# Minibinder designs against General stress protein 26

The target was General stress protein 26 from Bacillaceae.

Target sequence: MSQQEIKSEIERILDHNKVGTMATVQNGKPHSRYMTFFRDGLTLYTATDKDTHKVDELNQNPFTHILLGYEGEGVGDEFVEFEGRVQQSDSEEIKKKVWNPHLENWFSGPNDPNLLILEIIPEQISLMNKKDLKRRLLEL

Starting binder: MLTEEEKEELIRRVKKQIVKVKKGEPGEEYRRVVAFAIETAQKMKREGNEELFLAVVTQLNVLE

Computed backbone of the complex, before any changes:
């Protein structure tokens, strides 16, 4: 596959698979949880509560790994391995795009002071293909 | 295939379970709530119910 074909397939998977796992590190030990993601280019965004373990852990170690796209169809599912660096977003434009009315269960609105938008900047992205089981690295 | 009433009941059950474990310590009940939410979301995705899929999976963002 060409680099453009790899990129297009990664973007398709990220657009159709909004839920993935996000890893953090605490004292050298891995932690992970499910998160929902919004894509802008190759950058991922997620909304969370400032008062969570993951936010404290990312403040101390901003590196993450995201596994996204496995659909449970068995051997050979396509998915994305996304290695990135996390920072807080202060973009009102991104907040509007990430905001989802179902967050109203936890936040008073997009301006709730506990709402935090995380920006995950890619450092390495790989496509895992179900047919040949090969790892295909996207050159950034 | 789920009816609209069955879909609303599943959403209510997910929200109710998450309220019980929000911001609490991770444990067996927490893991059961996450598993229930994921299973529910997978059913909605298979049935093409994108709005209800989003409704369920968004609740995961505030856990631990």
């Amino acid at each position: 596959m060409s680099q453009q074909e790899i990129k297009s397939e990664i973007e398709r998977i990220l657009d159709h698979n909004k839920v993935g796992t996000m890893a953090t590190v605490q004292n050298g030990k891995p932690h992970s949880r499910y998160m929902t993601f919004f894509r802008d280019g190759l950058t991922l965004y997620t909304a969370t509560d400032k008062d969570t373990h993951k936010v404290d852990e990312l403040n101390q170690n901003p590196f993450t790994h995201i596994l996204l796209g496995y659909e449970g169809e068995g051997v050979g599912d396509e998915f994305v391995e996304f290695e990135g660096r996390v920072q807080q977003s202060d973009s009102e434009e991104i907040k509007k795009k990430v905001w989802n009315p179902h967050l109203e269960n936890w936040f008073s609105g997009p301006n709730d002071p506990n709402l935090l938008i995380l920006e995950i900047i890619p450092e390495q992205i790989s496509l895992m293909n179900k047919k040949d089981l090969k790892r295909r690295l996207l050159e950034l | 295939m789920l009816t609209e009433e069955e879909k609303e009941e599943l959403i209510r059950r997910v929200k109710k379970q998450i309220v019980k474990v929000k911001k609490g310590e991770p444990g067996e009940e927490y893991r059961r709530v996450v598993a229930f939410a994921i299973e529910t979301a997978q059913k909605m995705k298979r049935e093409g119910n994108e709005e209800l899929f989003l409704a369920v999976v968004t609740q995961l963002n505030v856990l631990e």

All structures and outcomes here were predicted by a model, not measured in an experiment.

## Design 1

The binder received I18K, Q42H, E51D and Q59M. Ile18 had rested against target Trp106, Gln42 had no steady partner, Glu51 had grazed target His102, and Gln59 had hydrogen-bonded to target His102, Asn105 and Trp106.

The resulting complex was predicted to be tighter than the starting one, and this design became the running best. Lys18 added a salt bridge to target Asp49 and, like Met59, lay against Trp106. Binder His42 and Asp51 hydrogen-bonded to target Tyr34 and His102, respectively. Charge pairing and nonpolar cover for the tryptophan may both have helped, though no replacement was isolated.

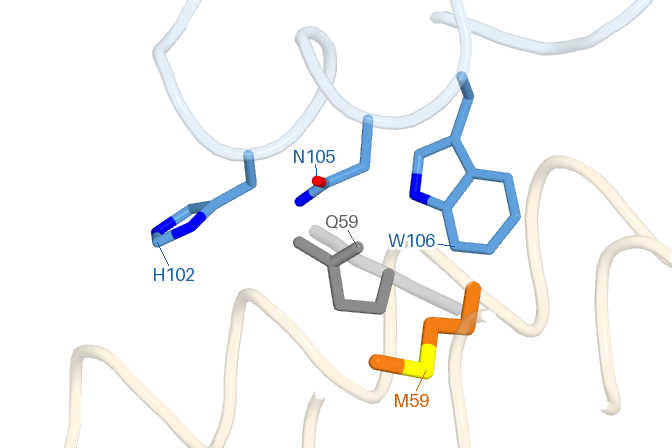
Q59M near target His102, Asn105 and Trp106, with the old side chain gray, the new one orange and target residues blue. Dashes in these pictures mark polar contacts in a single prediction; the description keeps to bonds found in a majority of the models.

## Design 2

K18H and T58F replaced the lysine that met target Asp49 and Trp106 and the threonine seated against target His102 and Leu103.

Per the model, binding moved sharply downward from the running best. The binder could not be placed reliably, leaving its contacts unknown. A mostly neutral histidine would probably forfeit the salt bridge, and phenylalanine may have been too bulky.

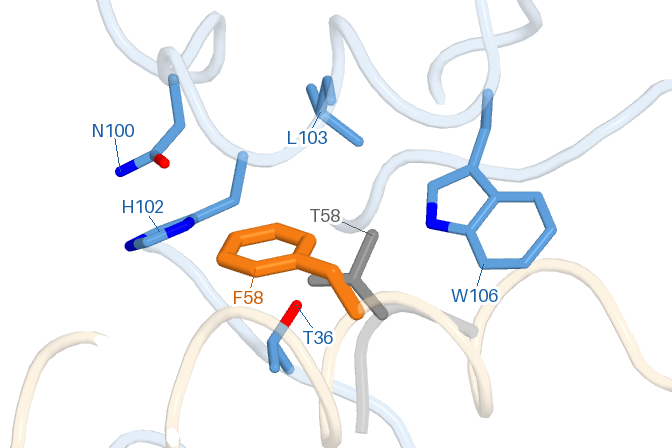
T58F near target Thr36, Asn100, His102, Leu103 and Trp106.

## Design 3

V21R changed a helix 1 valine that had only brushed target His53, and P26E changed a loop proline with no steady contact.

The prediction marked this as probably a better binder, and both replacements were kept. Arg21 hydrogen-bonded to the backbone of target Asp51 and lay against Thr52, while Glu26 hydrogen-bonded to target His53. Longer polar side chains apparently reached a patch that valine and proline could not use.

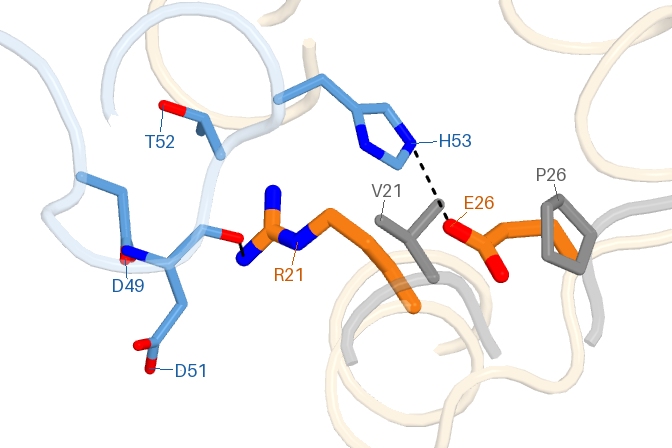
V21R and P26E near target Asp49, Asp51, Thr52 and His53.

## Design 4

R21Q and T58Q altered the arginine beside target Asp51 and Thr52 and the threonine against target His102 and Leu103.

The modelled complex was likely looser than with the running best. Gln58 retained the threonine's partners, but Gln21 only skimmed the target. Binder Lys18 took over the backbone bond to target Asp51 and left Trp106, and binder Val57 and Asn61 lost contacts with target Thr36. Losing arginine's reach, crowding at position 58, or both could have been responsible.

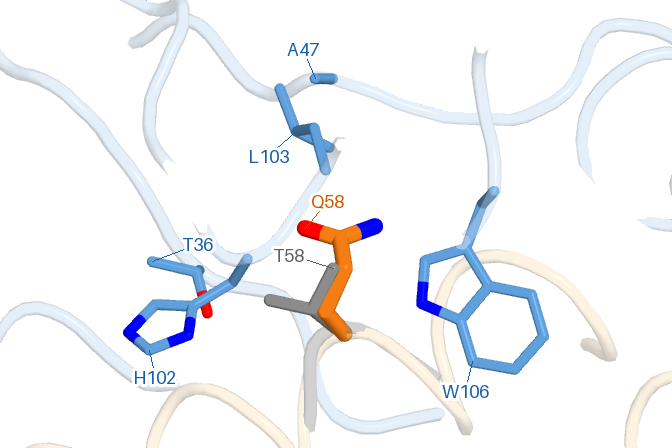
T58Q near target Thr36, Ala47, His102, Leu103 and Trp106.

## Design 5

F36L alone replaced a helix 2 phenylalanine that had no lasting contact with the target.

Per the model, binding moved upward, making this the running best. Leu36 did not engage the target either, and binder His42 lost its hydrogen bond to target Tyr34. The contacts did not explain the gain; leucine may have suited the binder's own fold.

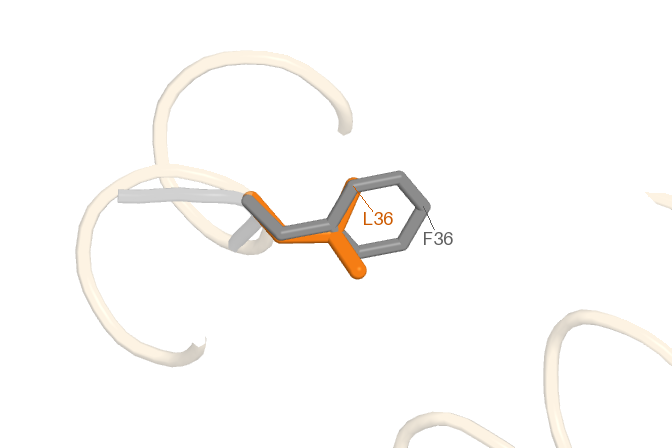
F36L, with no target residue close enough to draw.

## Design 6

V34T exchanged a helix 2 valine, also without a steady target partner, for a polar residue of similar shape.

This was predicted to be probably a worse binder than the running best. Thr34 made no steady contact, so the interface offered no explanation. The hydroxyl may have been less comfortable than a methyl within the binder.

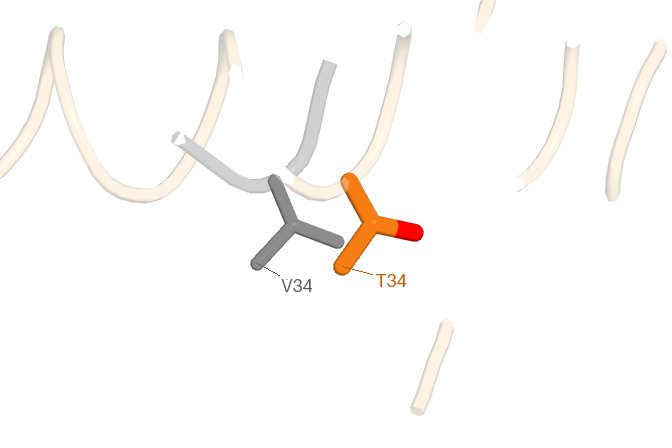
V34T, with no target residue near enough to show.

## Design 7

K22L and A55T replaced a lysine then salt-bridged to target Asp51 and an alanine touching target His102.

The complex was expected to be far looser than with the running best, and no dependable arrangement emerged. Loss of the charge pair could have contributed, as could a branched threonine in helix 3, since threonine favors helices less than alanine does.

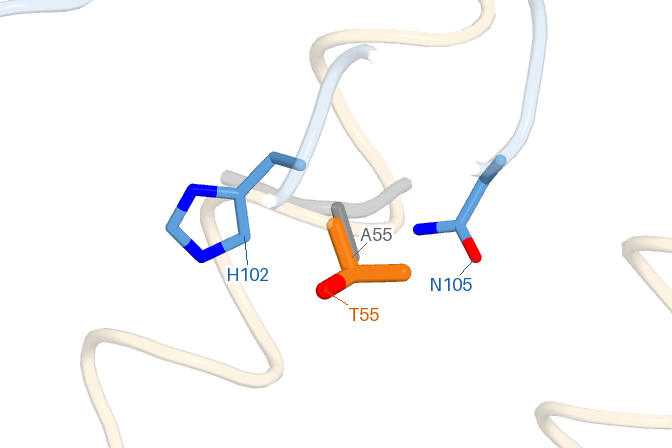
A55T near target His102 and Asn105.

## Design 8

R13I in helix 1 accompanied A37L and K43R in helix 2. None of the old residues had steadily touched the target.

Computed binding moved upward, and all three replacements entered the running best. The new residues also lacked target partners, and binder Lys22 lost its salt bridge to target Asp51. Contacts did not account for the result, although better packing within the binder was possible.

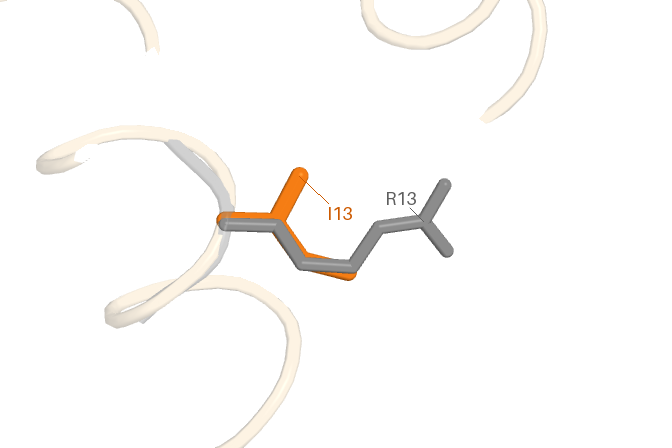
R13I, with no target residue within drawing distance.

## Design 9

This design combined I11V, E26I, L54A and A55I. Ile11 had touched target Asn105 and Trp106, Glu26 had bonded to target His53, Leu54 had made only glancing contacts, and Ala55 had met target His102.

The prediction was for a much worse binder than the running best. Val11 and Ile55 kept their partners, and the Ala54 backbone bonded to target Thr36. However, Ile26 let go of target His53, and binder Asp51 lost its hydrogen bonds to His102. These polar losses plausibly outweighed the gains.

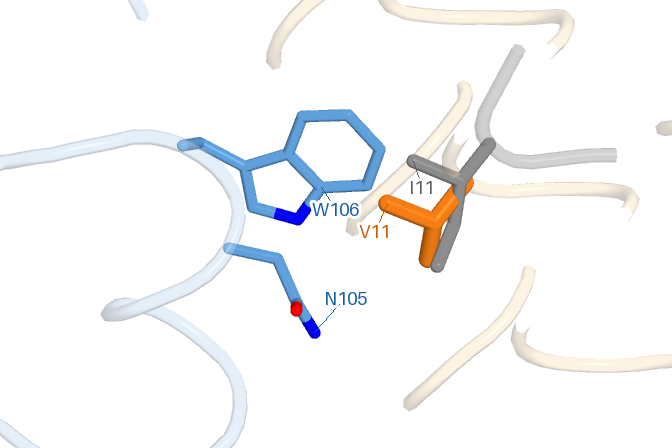
I11V near target Asn105 and Trp106.

## Design 10

L54H, N61Y and E64T came together. Leu54 had been marginal to the interface, Asn61 had touched target Met35 and bonded to Thr36, and Glu64 had met target Arg33 while pairing backbones with His53 and Lys54.

The predicted complex was likely looser than with the running best. His54 stayed marginal. Tyr61 reached target Ala47 and Leu103 but lost the Thr36 hydrogen bond, Thr64 lost the backbone pairing, and binder Val57 left target Tyr34, Met35 and Thr36. The large ring may have pushed helix 3 off that strand.

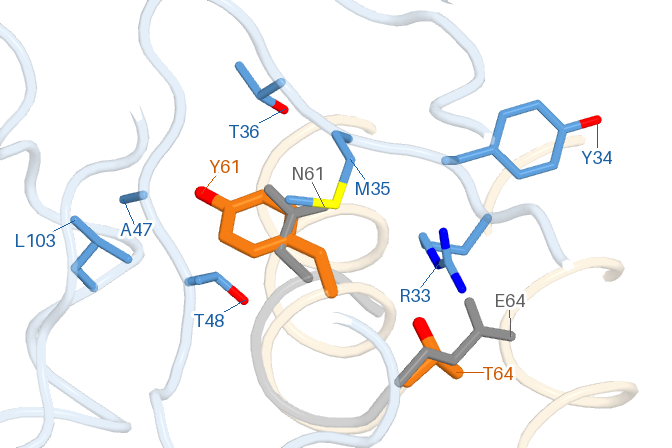
N61Y and E64T near target Arg33, Met35, Thr36, Ala47 and Leu103.

## Design 11

The replacements were R21V, D51E and A55I. Arg21 by then had salt bridges to target Asp51 and Asp56 and a hydrogen bond to His53. Binder Asp51 had hydrogen-bonded to target His102, which Ala55 also touched.

Per the model, binding moved downward relative to the running best. Val21 scarcely reached the target, and binder Glu51 and Ile55 touched His102 without hydrogen bonds. Losing polar links at both sites was a likely cause.

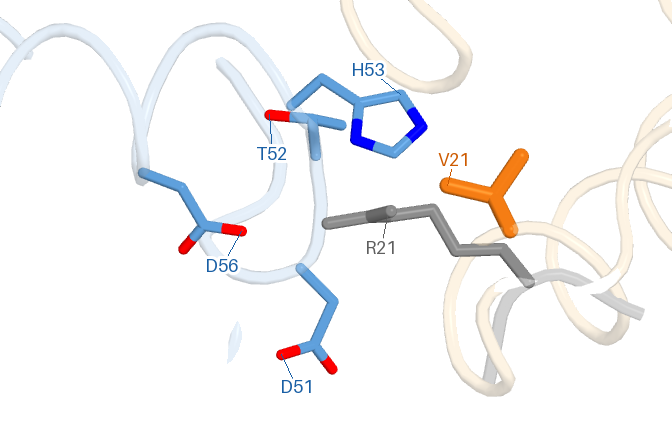
R21V near target Asp51, Thr52, His53 and Asp56.

## Design 12

H42L, D51N, A55F and N61G were made together. His42 had grazed target Tyr34, binder Asp51 and Ala55 had engaged target His102, and the Asn61 side chain had met target Met35 and Thr36.

The model marked this as probably a worse binder than the running best. Leu42 had no steady partner, while Asn51 and Phe55 preserved the contacts with target His102. Gly61 kept only backbone bonds to target Thr48 and Lys54. Its missing side chain and flexibility may have weakened that anchor.

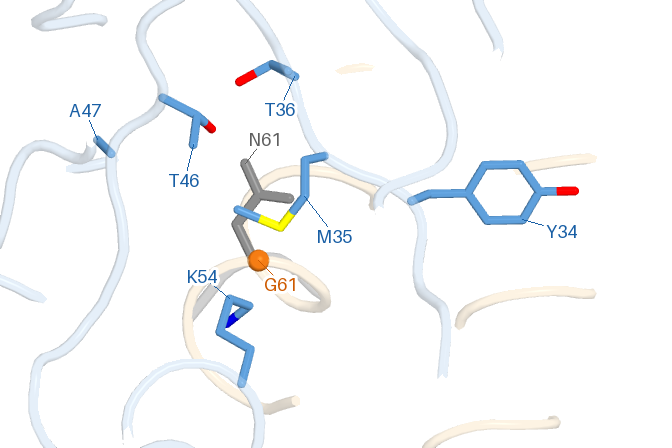
N61G near target Met35, Thr36, Ala47 and Lys54.

## Design 13

H42L and F53R replaced the histidine brushing target Tyr34 and the phenylalanine resting on target Val19.

The complex was predicted to be much looser than with the running best. Leu42 lacked steady contact and Arg53 still met target Val19, so contacts alone did not explain so large a drop. A charge beside a nonpolar side chain may have been costly to remove from water.

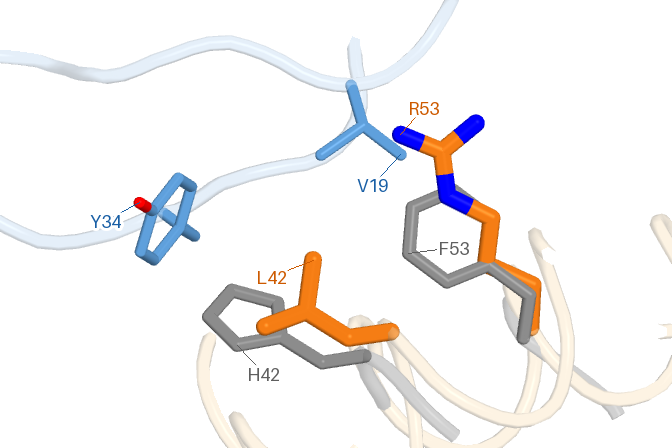
F53R and H42L near target Val19 and Tyr34.

## Design 14

R21H and I38F changed the arginine paired with target Asp51 and Asp56 and the isoleucine against target Tyr34.

Modelled binding moved downward from the running best. Phe38 still touched target Tyr34, and His21 kept the hydrogen bond to the backbone of target Asp51, but the salt bridges vanished. As with glutamine and valine, this suggested that arginine's charge and length mattered, although I38F could have contributed.

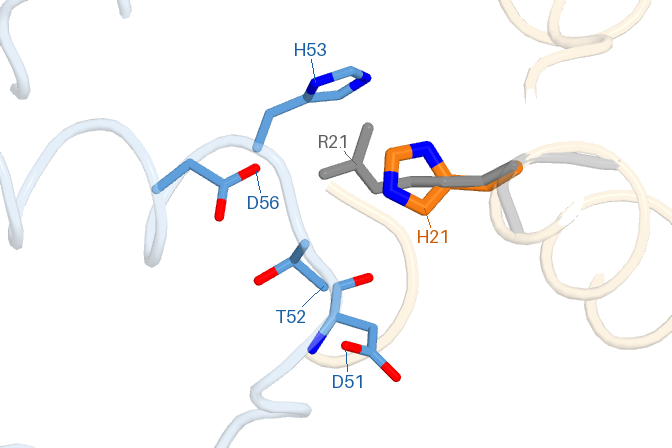
R21H near target Asp51, Thr52, His53 and Asp56.

## Design 15

This design carried K18F, K22V, A55Y and N61Q. Binder Lys18 had engaged target Asp49 and Trp106, and Lys22 had skimmed target Asp51 and Asn114. Ala55 had met target His102, and Asn61 target Met35 and Thr36.

It was predicted to be a far worse binder than the running best. Phe18 touched target Asp49 without a salt bridge and left Trp106, as did binder Ile11. Val22 had no partner, and Tyr55 stayed on target His102. Gln61 added hydrogen bonds to the backbone of target Thr36 and Ala47, apparently too little to offset the losses.

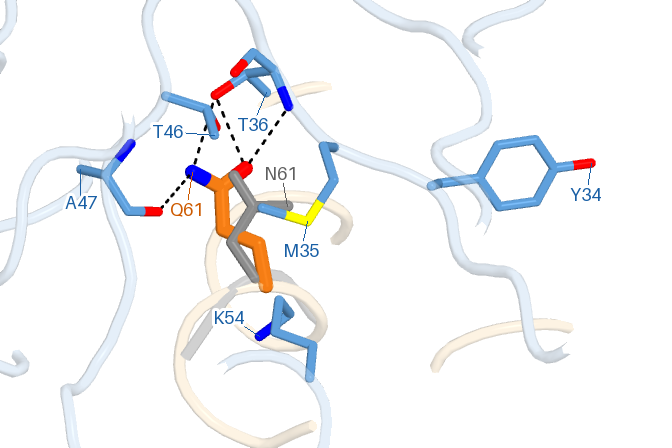
N61Q near target Met35, Thr36, Ala47 and Lys54.

## Design 16

E26Y, H42V and E64N were combined. Glu26 had bonded to target His53, His42 had grazed target Tyr34, and Glu64 had engaged target Arg33, His53 and Lys54.

The computed complex was likely far looser than with the running best. Tyr26 touched target His53 without a hydrogen bond, Val42 had no steady partner, and Asn64 retained only faint contacts. Removing both glutamates probably weakened the hold around that histidine.

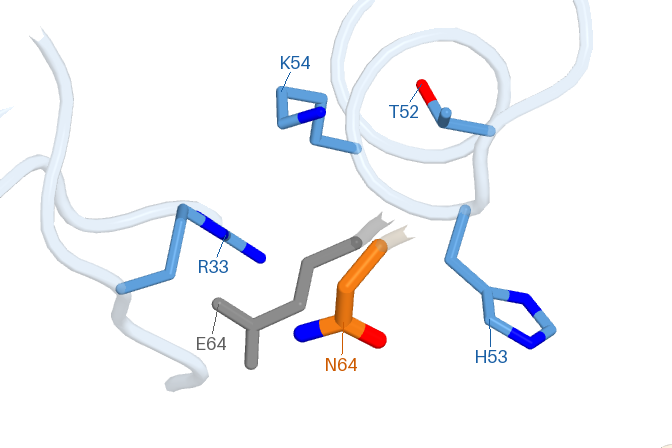
E64N near target Arg33, Thr52, His53 and Lys54.

## Design 17

E26S and A55L replaced the glutamate bonded to target His53 and the alanine beside target His102.

Per the model, binding moved steeply downward from the running best. Leu55 still touched target His102, but Ser26 had no steady contact. Serine was probably too short to reach target His53, and leucine's bulk may have added a cost.

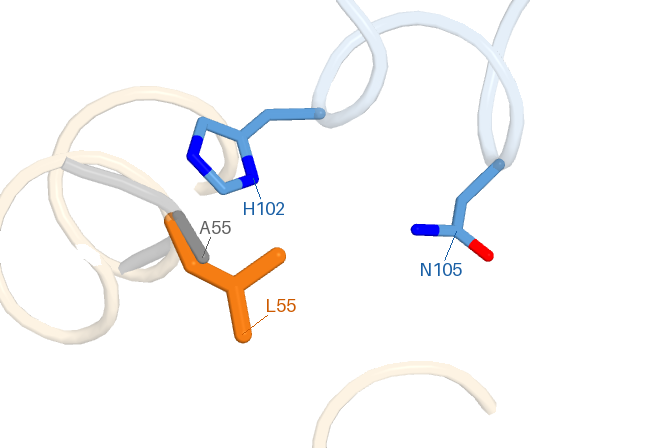
A55L near target His102 and Asn105.

## What the predictions favor

Design 8 was the overall best, with a confidently modelled interface and far better predicted binding than the start. It carried R13I, I18K, V21R, P26E, F36L, A37L, Q42H, K43R, E51D and Q59M.

Final binder: MLTEEEKEELIRIVKKQKVKRKKGEEGEEYRRVVALLIETAHRMKREGNEDLFLAVVTMLNVLE

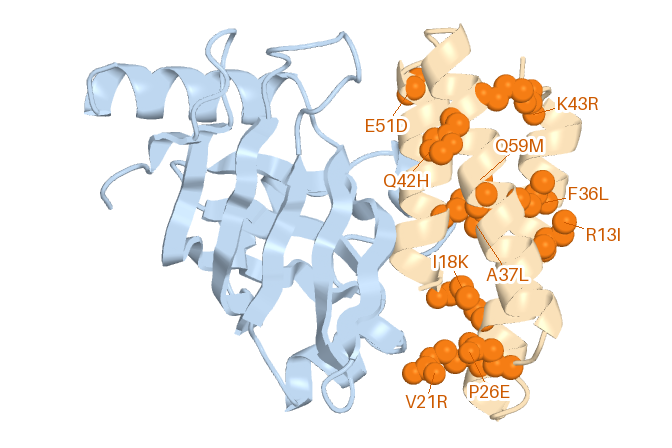
The final complex, with the target pale blue, the binder pale orange and side chains that differ from the start as orange spheres.

The predictions favored nonpolar cover for target Trp106, supplied by binder Ile11, Val14, Met59 and Val62 alongside Lys15 and Lys18. They also favored hydrophobic residues at binder positions 38, 53 and 57, over the target strands bearing Val19 and Tyr34.

Along the target's polar stretch from Asp49 to Asp56, the preference was for long, charged binder side chains: Lys18 for Asp49, Arg21 for Asp51 and Asp56, and Glu26 for His53. Binder Asp51, Asn61 and Glu64 added hydrogen bonds to target His102, Thr36 and the His53–Lys54 backbone, respectively. Away from the interface, single replacements favored Leu36 and Val34 in the binder.

Most other evidence came from combined replacements and was less certain. It argued against removing the binder's charges at positions 18, 21, 26 and 64, introducing one at 53, enlarging Ala55 or Thr58, or exchanging the compact, hydrogen-bonding Asn61.